Side-chain swaps in an antibody Fv against dTDP-4-dehydrorhamnose 3,5-epimerase

The target was dTDP-4-dehydrorhamnose 3,5-epimerase from Actinomycetes.

Target sequence: MPFPAHGSSPTQHADARGVFFEWFTDREFTGLAGHRFDLRQANCSVSGAGVLRGLHFAQLPPGQAKYVTCVSGSVFDVVVDIRVGSPTYGRWDAVLLDARDRRSVYLAAGLAHGFVALQDDSTVMYLCSAEYDPQREHTISATDPAIGIDWPDDHPLVVSERDRDAPTLAEVRAAGLLPAWDQT

Starting Fv, with heavy chain (HC) and light chain (LC) each numbered sequentially: VH: QVQLVQSGAEVKKPGSSVKVSCKASGGTSSINTTSWVRQAPGQGLEWMGWIISKVGLTNYAQKFQGRVIITADESSNTAYMELNSLKSEDTAVYYCAKGLHYTARTGSGRELKFKIIWGQGTMVTVSS VL: DIVLTQTPLSLPVSLGDQASISCRSSQSLDNKVFGSFLHWYLQKPGQSPKLLIYKTSNRTSGVPDRFSGSGSGTDFTLKISRVEAEDLGVYFCSQSGLFFAKTFGAGTKLELK

Predicted structure:
């Protein structure tokens, strides 16, 4: 990924009872990110196939970093660079998160996040570096043509009213809500 | 105006393989999600499989499992379907197809809309 | 595996007639949250299939309002209120869950009597 998002895959221990794995450890995260994850909240969502959630971000400061995994089912997980002045501003990338490979993705603060559930009962769990603040949580249209996310499917997706009605990236930028890219 | 342009017709012998290409052109849409459907002469439509190329995920119809390989090249915006161990009953027109989502304003709100873009089809004839 | 059964397989009509095509699924296609993923295609000779109706009743852009789709559970219907010459061809129903195998009906040929 050409911006500050990092994937990881855990060691999985299978036996006749099922599978055990450590999807987050302080040591592995610190080695990957160069800092400790400041855990403030953990969220879980369960989505039916074809549900699209996003794009969501938290306004800086402080923003919100996320450590995301899929514990059941599978999702097409998308990250968008929304930092004004970034060389990758407005670009997106994707990773498959599923209950087979059990990958996780770390998103630094200043990125927007969304996903499409690829199976019924797709269960996404994620750690957050800040508690939910409704005055600082914002939505960007997942279908904004300037971002150009090519969401996977060949039939209609299901979105919430809020996500459907979300402003474009340009509109959110004009409102002064996007983070600035810092190259100091 | 996204278009899907497929490779030309092919005549093949039983036991050989065929690889059909499907290039997305026009507009800004990528080849990320592509489905493949075939139609034997005078017959109905038969789904073969799909790919989500961005994440390397494929799914094949059980009938074709082990004989079909669907791939994509993101740099050329082209998807491919390879069918191995051809039989005479594999004589068909092979189509690629891609879904497209977009937002349209309706009244005072917005609505998520959907359409499907089809390639022109590729005739593959399997005969001795 | 979901099987879609279309009736009739051939539907002779005169121009201006009302036409009705049935599609029955071997399993319920209902989804309380998302609706039924049952779609209708028209294929004219020598052409690629064209999506007419998606998710039971939603017309694709450019499809005239003489086409309507309805149904739930296992039983779905496509209606054409007044058949025009451009409507002739083969109609397929299709079902899909996201990223599950798709299924097509055998088709209904709408043709002049």
């Amino acid at each position: 990924m050409p911006f500050p998002a990092h994937g990881s895959s855990p060691t999985q221990h299978a036996d006749a009872r099922g599978v055990f794995f450590e999807w987050f450890t302080d040591r592995e995260f610190t080695g990957l990110a160069g800092h400790r994850f400041d855990l403030r909240q953990a969220n879980c969502s369960v989505s039916g196939a074809g549900v699209l959630r996003g794009l969501h971000f938290a306004q800086l400061p402080p923003g919100q970093a996320k450590y995301v995994t899929c514990v059941s089912g599978s999702v097409f997980d998308v990250v968008v660079d929304i930092r004004v002045g970034s060389p990758t501003y407005g670009r997106w990338d994707a990773v498959l998160l599923d209950a087979r490979d059990r990958r996780s993705v770390y998103l630094a603060a200043g990125l927007a996040h969304g996903f499409v559930a690829l199976q019924d009962d797709s269960t996404v769990m994620y750690l957050c570096s800040a508690e939910y603040d409704p005055q600082r949580e914002h939505t960007i249209s997942a279908t904004d043509p300037a971002i150009g996310i090519d969401w996977p499917d060949d039939h209609p997706l299901v979105v919430s009213e809020r996500d459907r009605d979300a402003p474009t990236l340009a509109e959110v930028r004009a409102a002064g809500l996007l983070p600035a890219w810092d190259q100091t | 105006q996204v278009q899907l342009v497929q490779s030309g017709a092919e005549v093949k012998k039983p036991g050989s393989s065929v690889k059909v290409s499907c290039k997305a052109s026009g507009g800004t849409s990528s080849i990320n999600t592509t489905s493949w459907v075939r139609q034997a002469p005078g017959q109905g439509l038969e789904w073969m499989g799909w790919i989500i190329s961005k994440v390397g995920l494929t799914n094949y119809a059980q009938k074709f499992q082990g004989r079909v390989i669907i791939t994509a090249d993101e740099s050329s915006n082209t998807a491919y379907m390879e069918l191995n161990s051809l039989k005479s009953e594999d004589t068909a027109v092979y189509y690629c197809a891609k879904g497209l989502h977009y937002t349209a304003r309706t009244g005072s709100g917005r609505e998520l809309k959907f359409k499907i873009i089809w390639g022109q089809g590729t005739m593959v004839t399997v005969s001795s | 595996d979901i099987v879609l059964t279309q009736t009739p397989l051939s539907l002779p009509v005169s121009l201006g007639d009302q036409a009705s095509i049935s599609c029955r699924s071997s399993q319920s296609l209902d989804n309380k949250v998302f609706g039924s993923f049952l779609h209708w295609y028209l294929q004219k000779p020598g052409q690629s299939p064209k999506l007419l109706i998606y998710k039971t009743s939603n017309r694709t852009s450019g499809v005239p309002d003489r086409f309507s789709g309805s149904g739930s559970g296992t039983d779905f219907t496509l209606k054409i209120s007044r058949v025009e010459a451009e409507d002739l061809g083969v109609y397929f129903c299709s079902q899909s869950g996201l990223f599950f195998a798709k299924t097509f009906g055998a088709g209904t040929k709408l043709e002049l009597k």

All structures and outcomes here are predictions from a model, and none was tested in the lab.

With HC Ser35Ala + HC Lys54Ser + LC Phe37Val + LC Ser96Leu, the first candidate was predicted to grip the target far worse than the starting Fv. In that initial template, HC Ser35 hydrogen-bonded to the target's Asp154 (residues without HC or LC are always the target's). HC Lys54 lay against Phe76 and Trp92 and formed a salt bridge with Asp93. LC Phe37 rested on His155, and LC Ser96 hydrogen-bonded to it. The candidate had no reliable bound structure, so the damage could not be traced, though it had given up polar groups and an aromatic ring together.

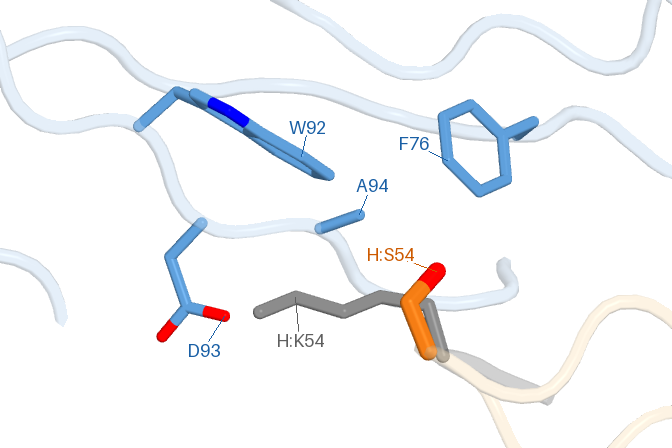
HC Lys54Ser near target Phe76, Trp92, Asp93 and Ala94, with the old side chain gray, the new one orange and target residues blue. Dashes in these pictures mark polar contacts in a single prediction; the discussion ignores those that don't recur across predictions.

On HC Lys54Met + HC Leu112Tyr + HC Phe114Ile + LC Gly97Ala, modelled binding was essentially unchanged, and the template stayed. HC Met54 lost the salt bridge but lay against Trp92 and Ala94. In CDR-H3, HC Leu112 had nestled against Leu157 and Val159, whereas the tyrosine touched Thr143 and Pro156 and hydrogen-bonded to the Leu157 backbone. HC Ile114 kept His155 and Pro156 but let go of Asp154, and LC position 97 made no lasting contact either way. Gains and losses may have cancelled.

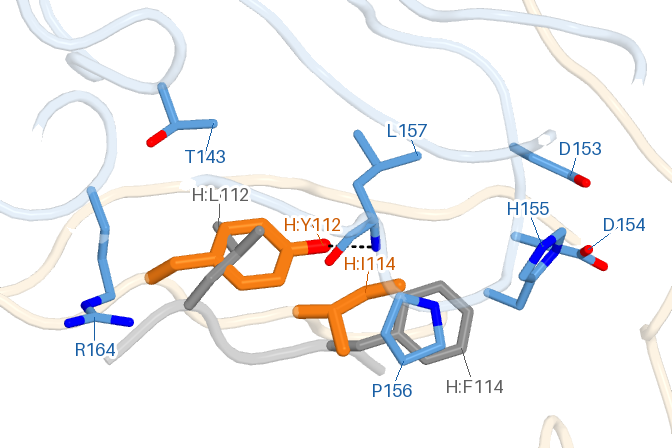
HC Leu112Tyr + HC Phe114Ile with target Thr143, Asp153 through Leu157, and Arg164.

Predicted affinity after HC Gly99Gln + HC Leu112Ile + LC Leu98Tyr + LC Lys102Tyr stood far below the template's. HC Gly99 had grazed Asp153 and Asp154, LC Leu98 had brushed Ala49, Leu118 and His155, and LC Lys102 had formed a salt bridge with Asp154. No dependable pose emerged. Adding bulk beside Asp154 while removing its positive partner was a plausible cause, but the swaps could not be separated.

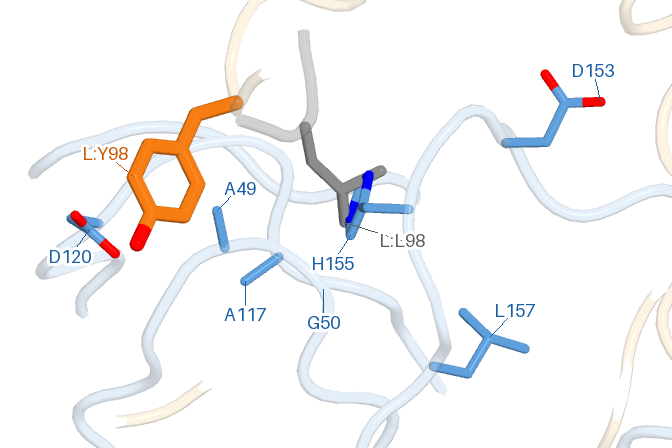
LC Leu98Tyr with target Ala49, Gly50, Ala117, Asp120, Asp153, His155 and Leu157.

With HC Glu111Tyr + HC Phe114Met, the binder appeared in the model to hold the target less tightly. HC position 111 only skimmed Arg164 before and after. HC Met114 kept the phenylalanine's contacts with His155 and Pro156 but lost Asp154. Isoleucine had lost the same contact in a neutral candidate, so the contacts did not fully explain this drop.

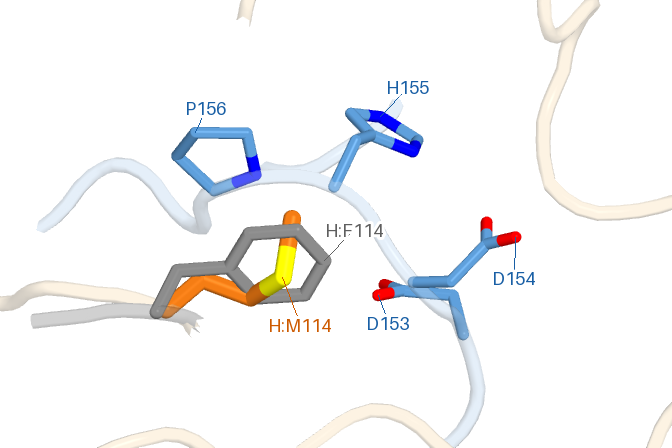
HC Phe114Met with target Asp153, Asp154, His155 and Pro156.

With HC Lys54Ser + LC Ser96Phe, the Fv was expected to grip worse. The short serine in CDR-H2 hardly reached Phe76 and lost Trp92 and Asp93. LC Phe96 traded a hydrogen bond to His155 for packing against Asp154 and His155, while HC Phe114 lost touch with Asp154. Either swap could have been responsible, although the earlier methionine result hinted that reach mattered more than charge at HC position 54.

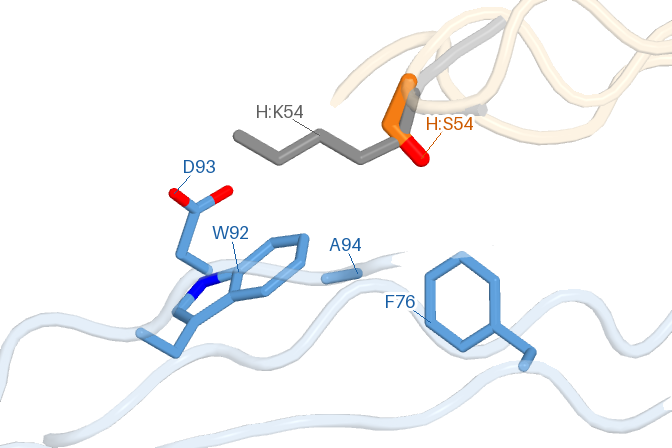
HC Lys54Ser with target Phe76, Trp92, Asp93 and Ala94.

When it came to HC Ser29Lys + HC His101Lys, computed binding suffered badly. HC Ser29 had only brushed Asp150, and its replacement found no steady partner. HC His101 had hydrogen-bonded to Asp153 and the Leu157 backbone while lying against Pro156 and Leu157. HC Lys101 still touched Asp153 and Leu157 and bonded to the Asp153 backbone, but formed no salt bridge. Elsewhere, HC Ser30 lost its side-chain bond to Asp150, HC Leu57 left Leu96, and HC Leu112 left Val159. Simply adding positive charge near this acidic loop did not seem to pay.

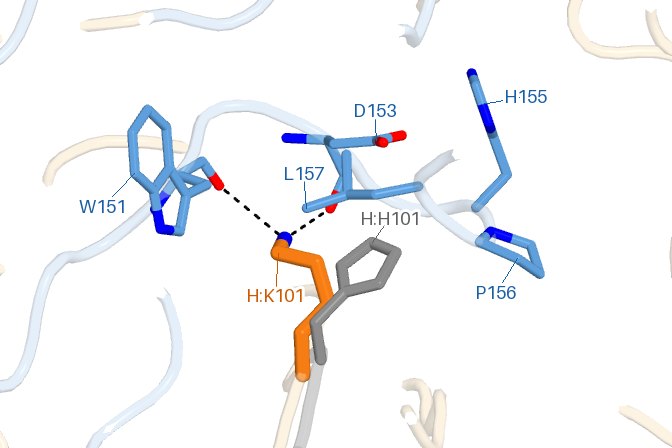
HC His101Lys with target Trp151, Asp153, His155, Pro156 and Leu157.

Affinity after HC Phe114Tyr + LC Leu98Phe was predicted to stand above the template's, and this candidate became the template. HC Tyr114 kept a ring against His155 and Pro156 and added hydrogen bonds to the backbone of Asp153 and His155, which a phenylalanine side chain cannot make. In CDR-L3, LC Phe98 settled against Gln119, where leucine had made only glancing contacts. Both changes could have helped.

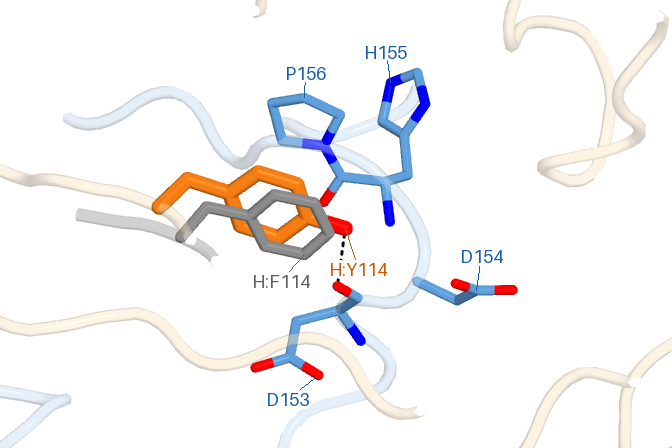
HC Phe114Tyr with target Asp153, Asp154, His155 and Pro156.

With HC Gly99His + LC Phe99Tyr, the modelled binder appeared to bind much less tightly. HC His99 pressed against Asp154, and the hydrogen bond from HC Ser35 to that aspartate disappeared. LC Phe99 had touched Leu118 and Gln119 and made a backbone-to-backbone bond with Leu118. The tyrosine touched Ser74 and Leu118, without that bond. New contacts elsewhere, including a salt bridge from HC Arg110 to Glu171, did not compensate. Crowding around Asp154 was again a suspect.

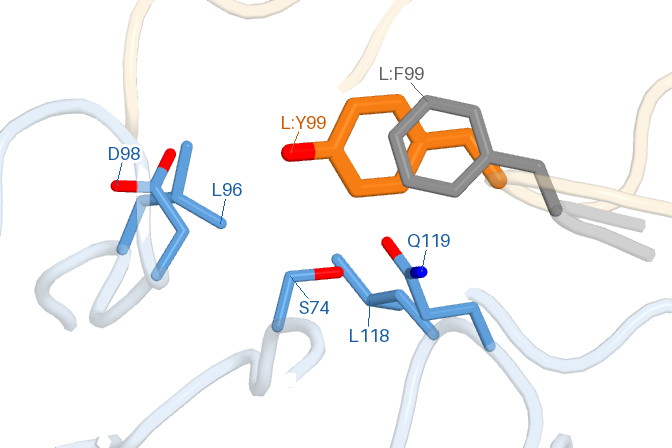
LC Phe99Tyr with target Ser74, Leu96, Asp98, Leu118 and Gln119.

With HC Thr33Ser + HC His101Ser, the binder was computed to grip better, and both swaps were carried forward. In CDR-H1, HC Ser33 stayed against Pro152 and exchanged the threonine's hydrogen bond to the Trp151 backbone for one to Asp154. HC Ser101 gave up Pro156 and the bond to the Leu157 backbone, but still touched Leu157 and bonded to Asp153 through its own backbone. Smaller polar residues may have let the acidic loop seat more comfortably.

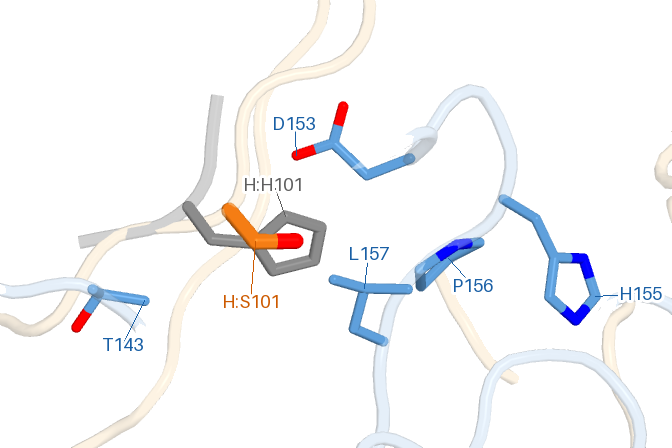
HC His101Ser with target Thr143, Asp153, His155, Pro156 and Leu157.

As for HC Ile52Tyr + HC Gly99Tyr, predicted binding deteriorated sharply. HC Ile52 had fitted among Phe76, Leu118 and Pro152, and the HC Gly99 backbone had hydrogen-bonded to Asp154. The model found no convincing complex, and either ring might have been too large. Glutamine, histidine and tyrosine at HC position 99 had now all accompanied steep drops, suggesting little room there, though none was tried alone.

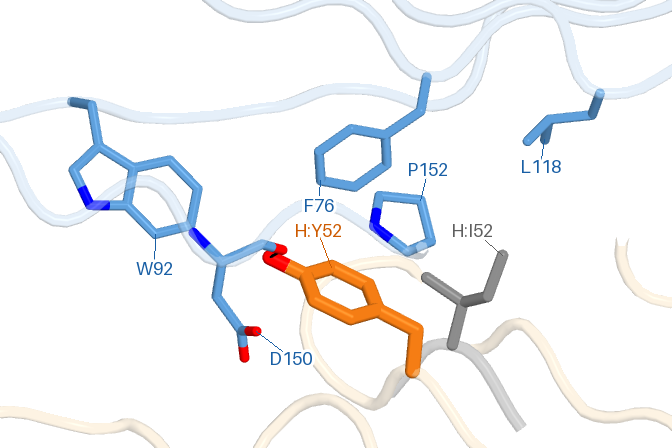
HC Ile52Tyr with target Phe76, Trp92, Leu118, Asp150 and Pro152.

Expected affinity after HC Ser33Gly + HC Ser35Gly + HC Tyr102Gly + HC Thr103Gly fell far below the template's. Both serines lost their hydrogen bonds to Asp154, and HC Gly33 scarcely reached Pro152. HC position 102 remained marginal, while HC Gly103 still bonded to Thr143, now through its backbone. The LC Ser96 bond to His155 also went. The missing hydroxyls probably mattered, and so many glycines may have loosened the loops.

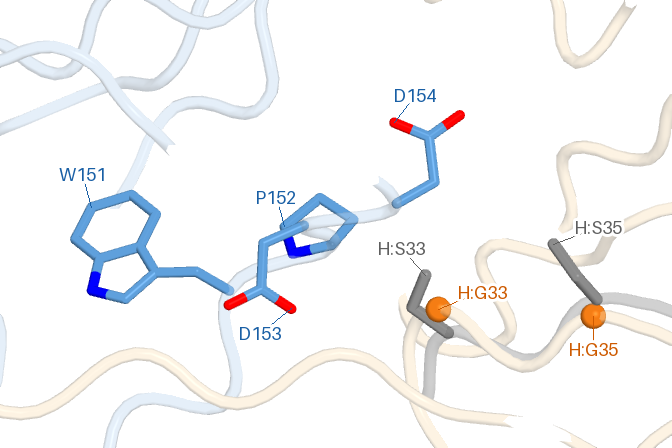
HC Ser33Gly + HC Ser35Gly with target Trp151, Pro152, Asp153 and Asp154.

With HC Trp50Asn + HC Leu57Tyr + HC Tyr114Trp + LC Phe99Ser, the binder appeared to bind more tightly in the prediction, and the candidate took over as template. HC Asn50 hydrogen-bonded to Asp154, which the tryptophan had only grazed. HC Tyr57 extended the leucine's contact with Leu96 to include Leu118. HC Trp114 lost the bond to the His155 backbone but kept the one to Asp153, and covered Asp154, His155 and Pro156. LC Ser99 released Leu118 and kept Gln119, while neighbouring LC Phe98 gained packing and a backbone-to-backbone bond with Asp120. The group came out ahead despite losing the salt bridge from HC Lys98 to Asp150, but no single swap could be credited.

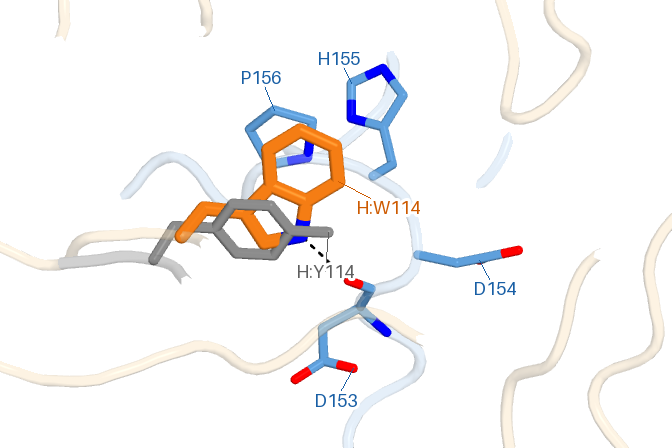
HC Tyr114Trp with target Asp153, Asp154, His155 and Pro156.

With HC Leu112Thr + LC Phe100Leu, the Fv was modelled as gripping worse. The smaller, more polar HC Thr112 made only faint contact with Leu157 and Val159. LC Phe100 had spanned Leu118, Pro152, Asp154 and His155, but leucine reached only Leu118, and HC Tyr57 lost that residue. Both swaps reduced nonpolar coverage, the likely reason for the decline.

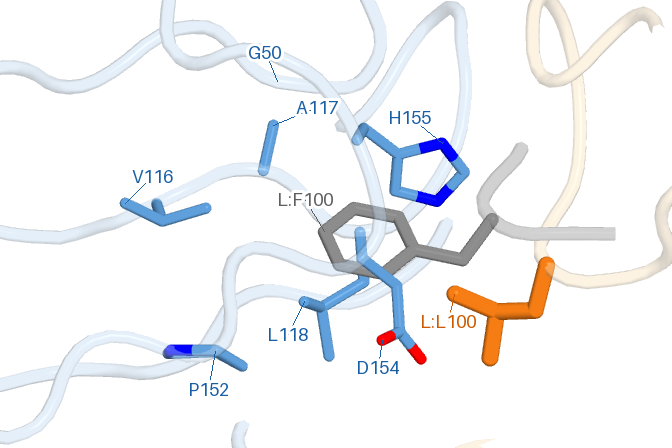
LC Phe100Leu with target Gly50, Val116, Ala117, Leu118, Pro152, Asp154 and His155.

In the case of HC Trp114Tyr + LC Ser99Leu, computed binding suffered. HC Tyr114 recovered its bond to the His155 backbone but no longer lay against Asp154. LC Leu99 moved from Gln119 to Leu118, touching it and bonding backbone to backbone. The HC Lys98 salt bridge returned, but HC Tyr57 lost Leu118, LC Phe98 lost its bond to Asp120, and LC Ser96 lost its backbone bond to His155. Since HC Tyr114 had featured in an earlier gain, this suggested a less favorable overall arrangement rather than a poor fit for tyrosine itself.

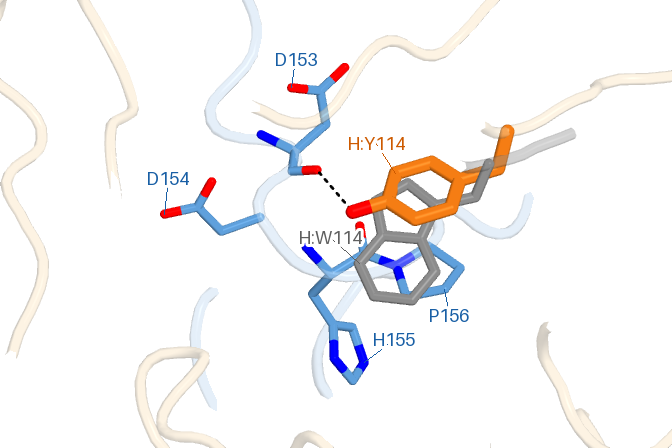
HC Trp114Tyr with target Asp153, Asp154, His155 and Pro156.

The best design was therefore the twelfth candidate, carrying HC Thr33Ser + HC Trp50Asn + HC Leu57Tyr + HC His101Ser + HC Phe114Trp + LC Leu98Phe + LC Phe99Ser. It was predicted to bind far better than the starting Fv, with a confidently modelled interface.

Final Fv: VH: QVQLVQSGAEVKKPGSSVKVSCKASGGTSSINSTSWVRQAPGQGLEWMGNIISKVGYTNYAQKFQGRVIITADESSNTAYMELNSLKSEDTAVYYCAKGLSYTARTGSGRELKWKIIWGQGTMVTVSS VL: DIVLTQTPLSLPVSLGDQASISCRSSQSLDNKVFGSFLHWYLQKPGQSPKLLIYKTSNRTSGVPDRFSGSGSGTDFTLKISRVEAEDLGVYFCSQSGFSFAKTFGAGTKLELK

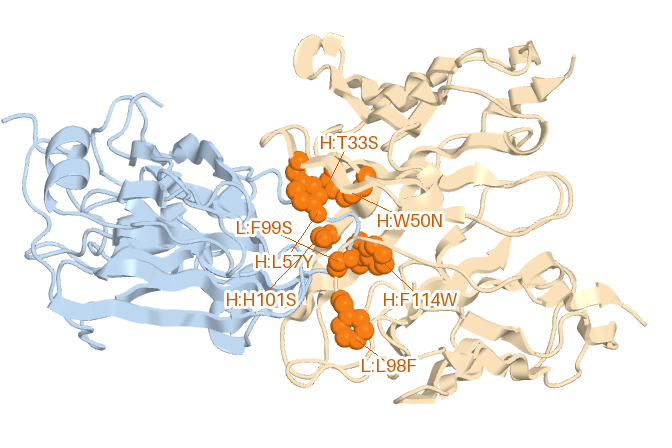
The whole final complex, with the target pale blue, the binder pale orange and side chains that differ from the start as orange spheres.

Overall, the predictions favored a binder built around the target's loop from Asp150 to Val159. Asp153 and Asp154 were best met by compact hydrogen-bonding residues at HC positions 33, 35, 50 and 101, with HC Gly99 leaving room and LC Lys102 bonding to the Asp154 backbone. His155 and Pro156 suited aromatic cover, notably a ring that can also donate a hydrogen bond at HC position 114, alongside LC Phe37 and LC Phe100. LC Ser96 supplied a small polar partner for His155.

Around that core, the favored design placed HC Ile52, HC Val55 and HC Tyr57 on the nonpolar patch of Phe76, Leu96 and Leu118, and a long side chain at HC position 54 reaching Trp92. HC Leu112 covered Leu157 and Val159, while LC Phe98 and a small LC Ser99 met Asp120 and Gln119. With the caveat that every swap was tried in a group, the predictions argued against adding bulk at HC positions 52 and 99, stripping the hydroxyls around Asp154, shrinking HC Lys54, HC Leu112 or LC Phe100, and adding lysines merely because the target surface is acidic.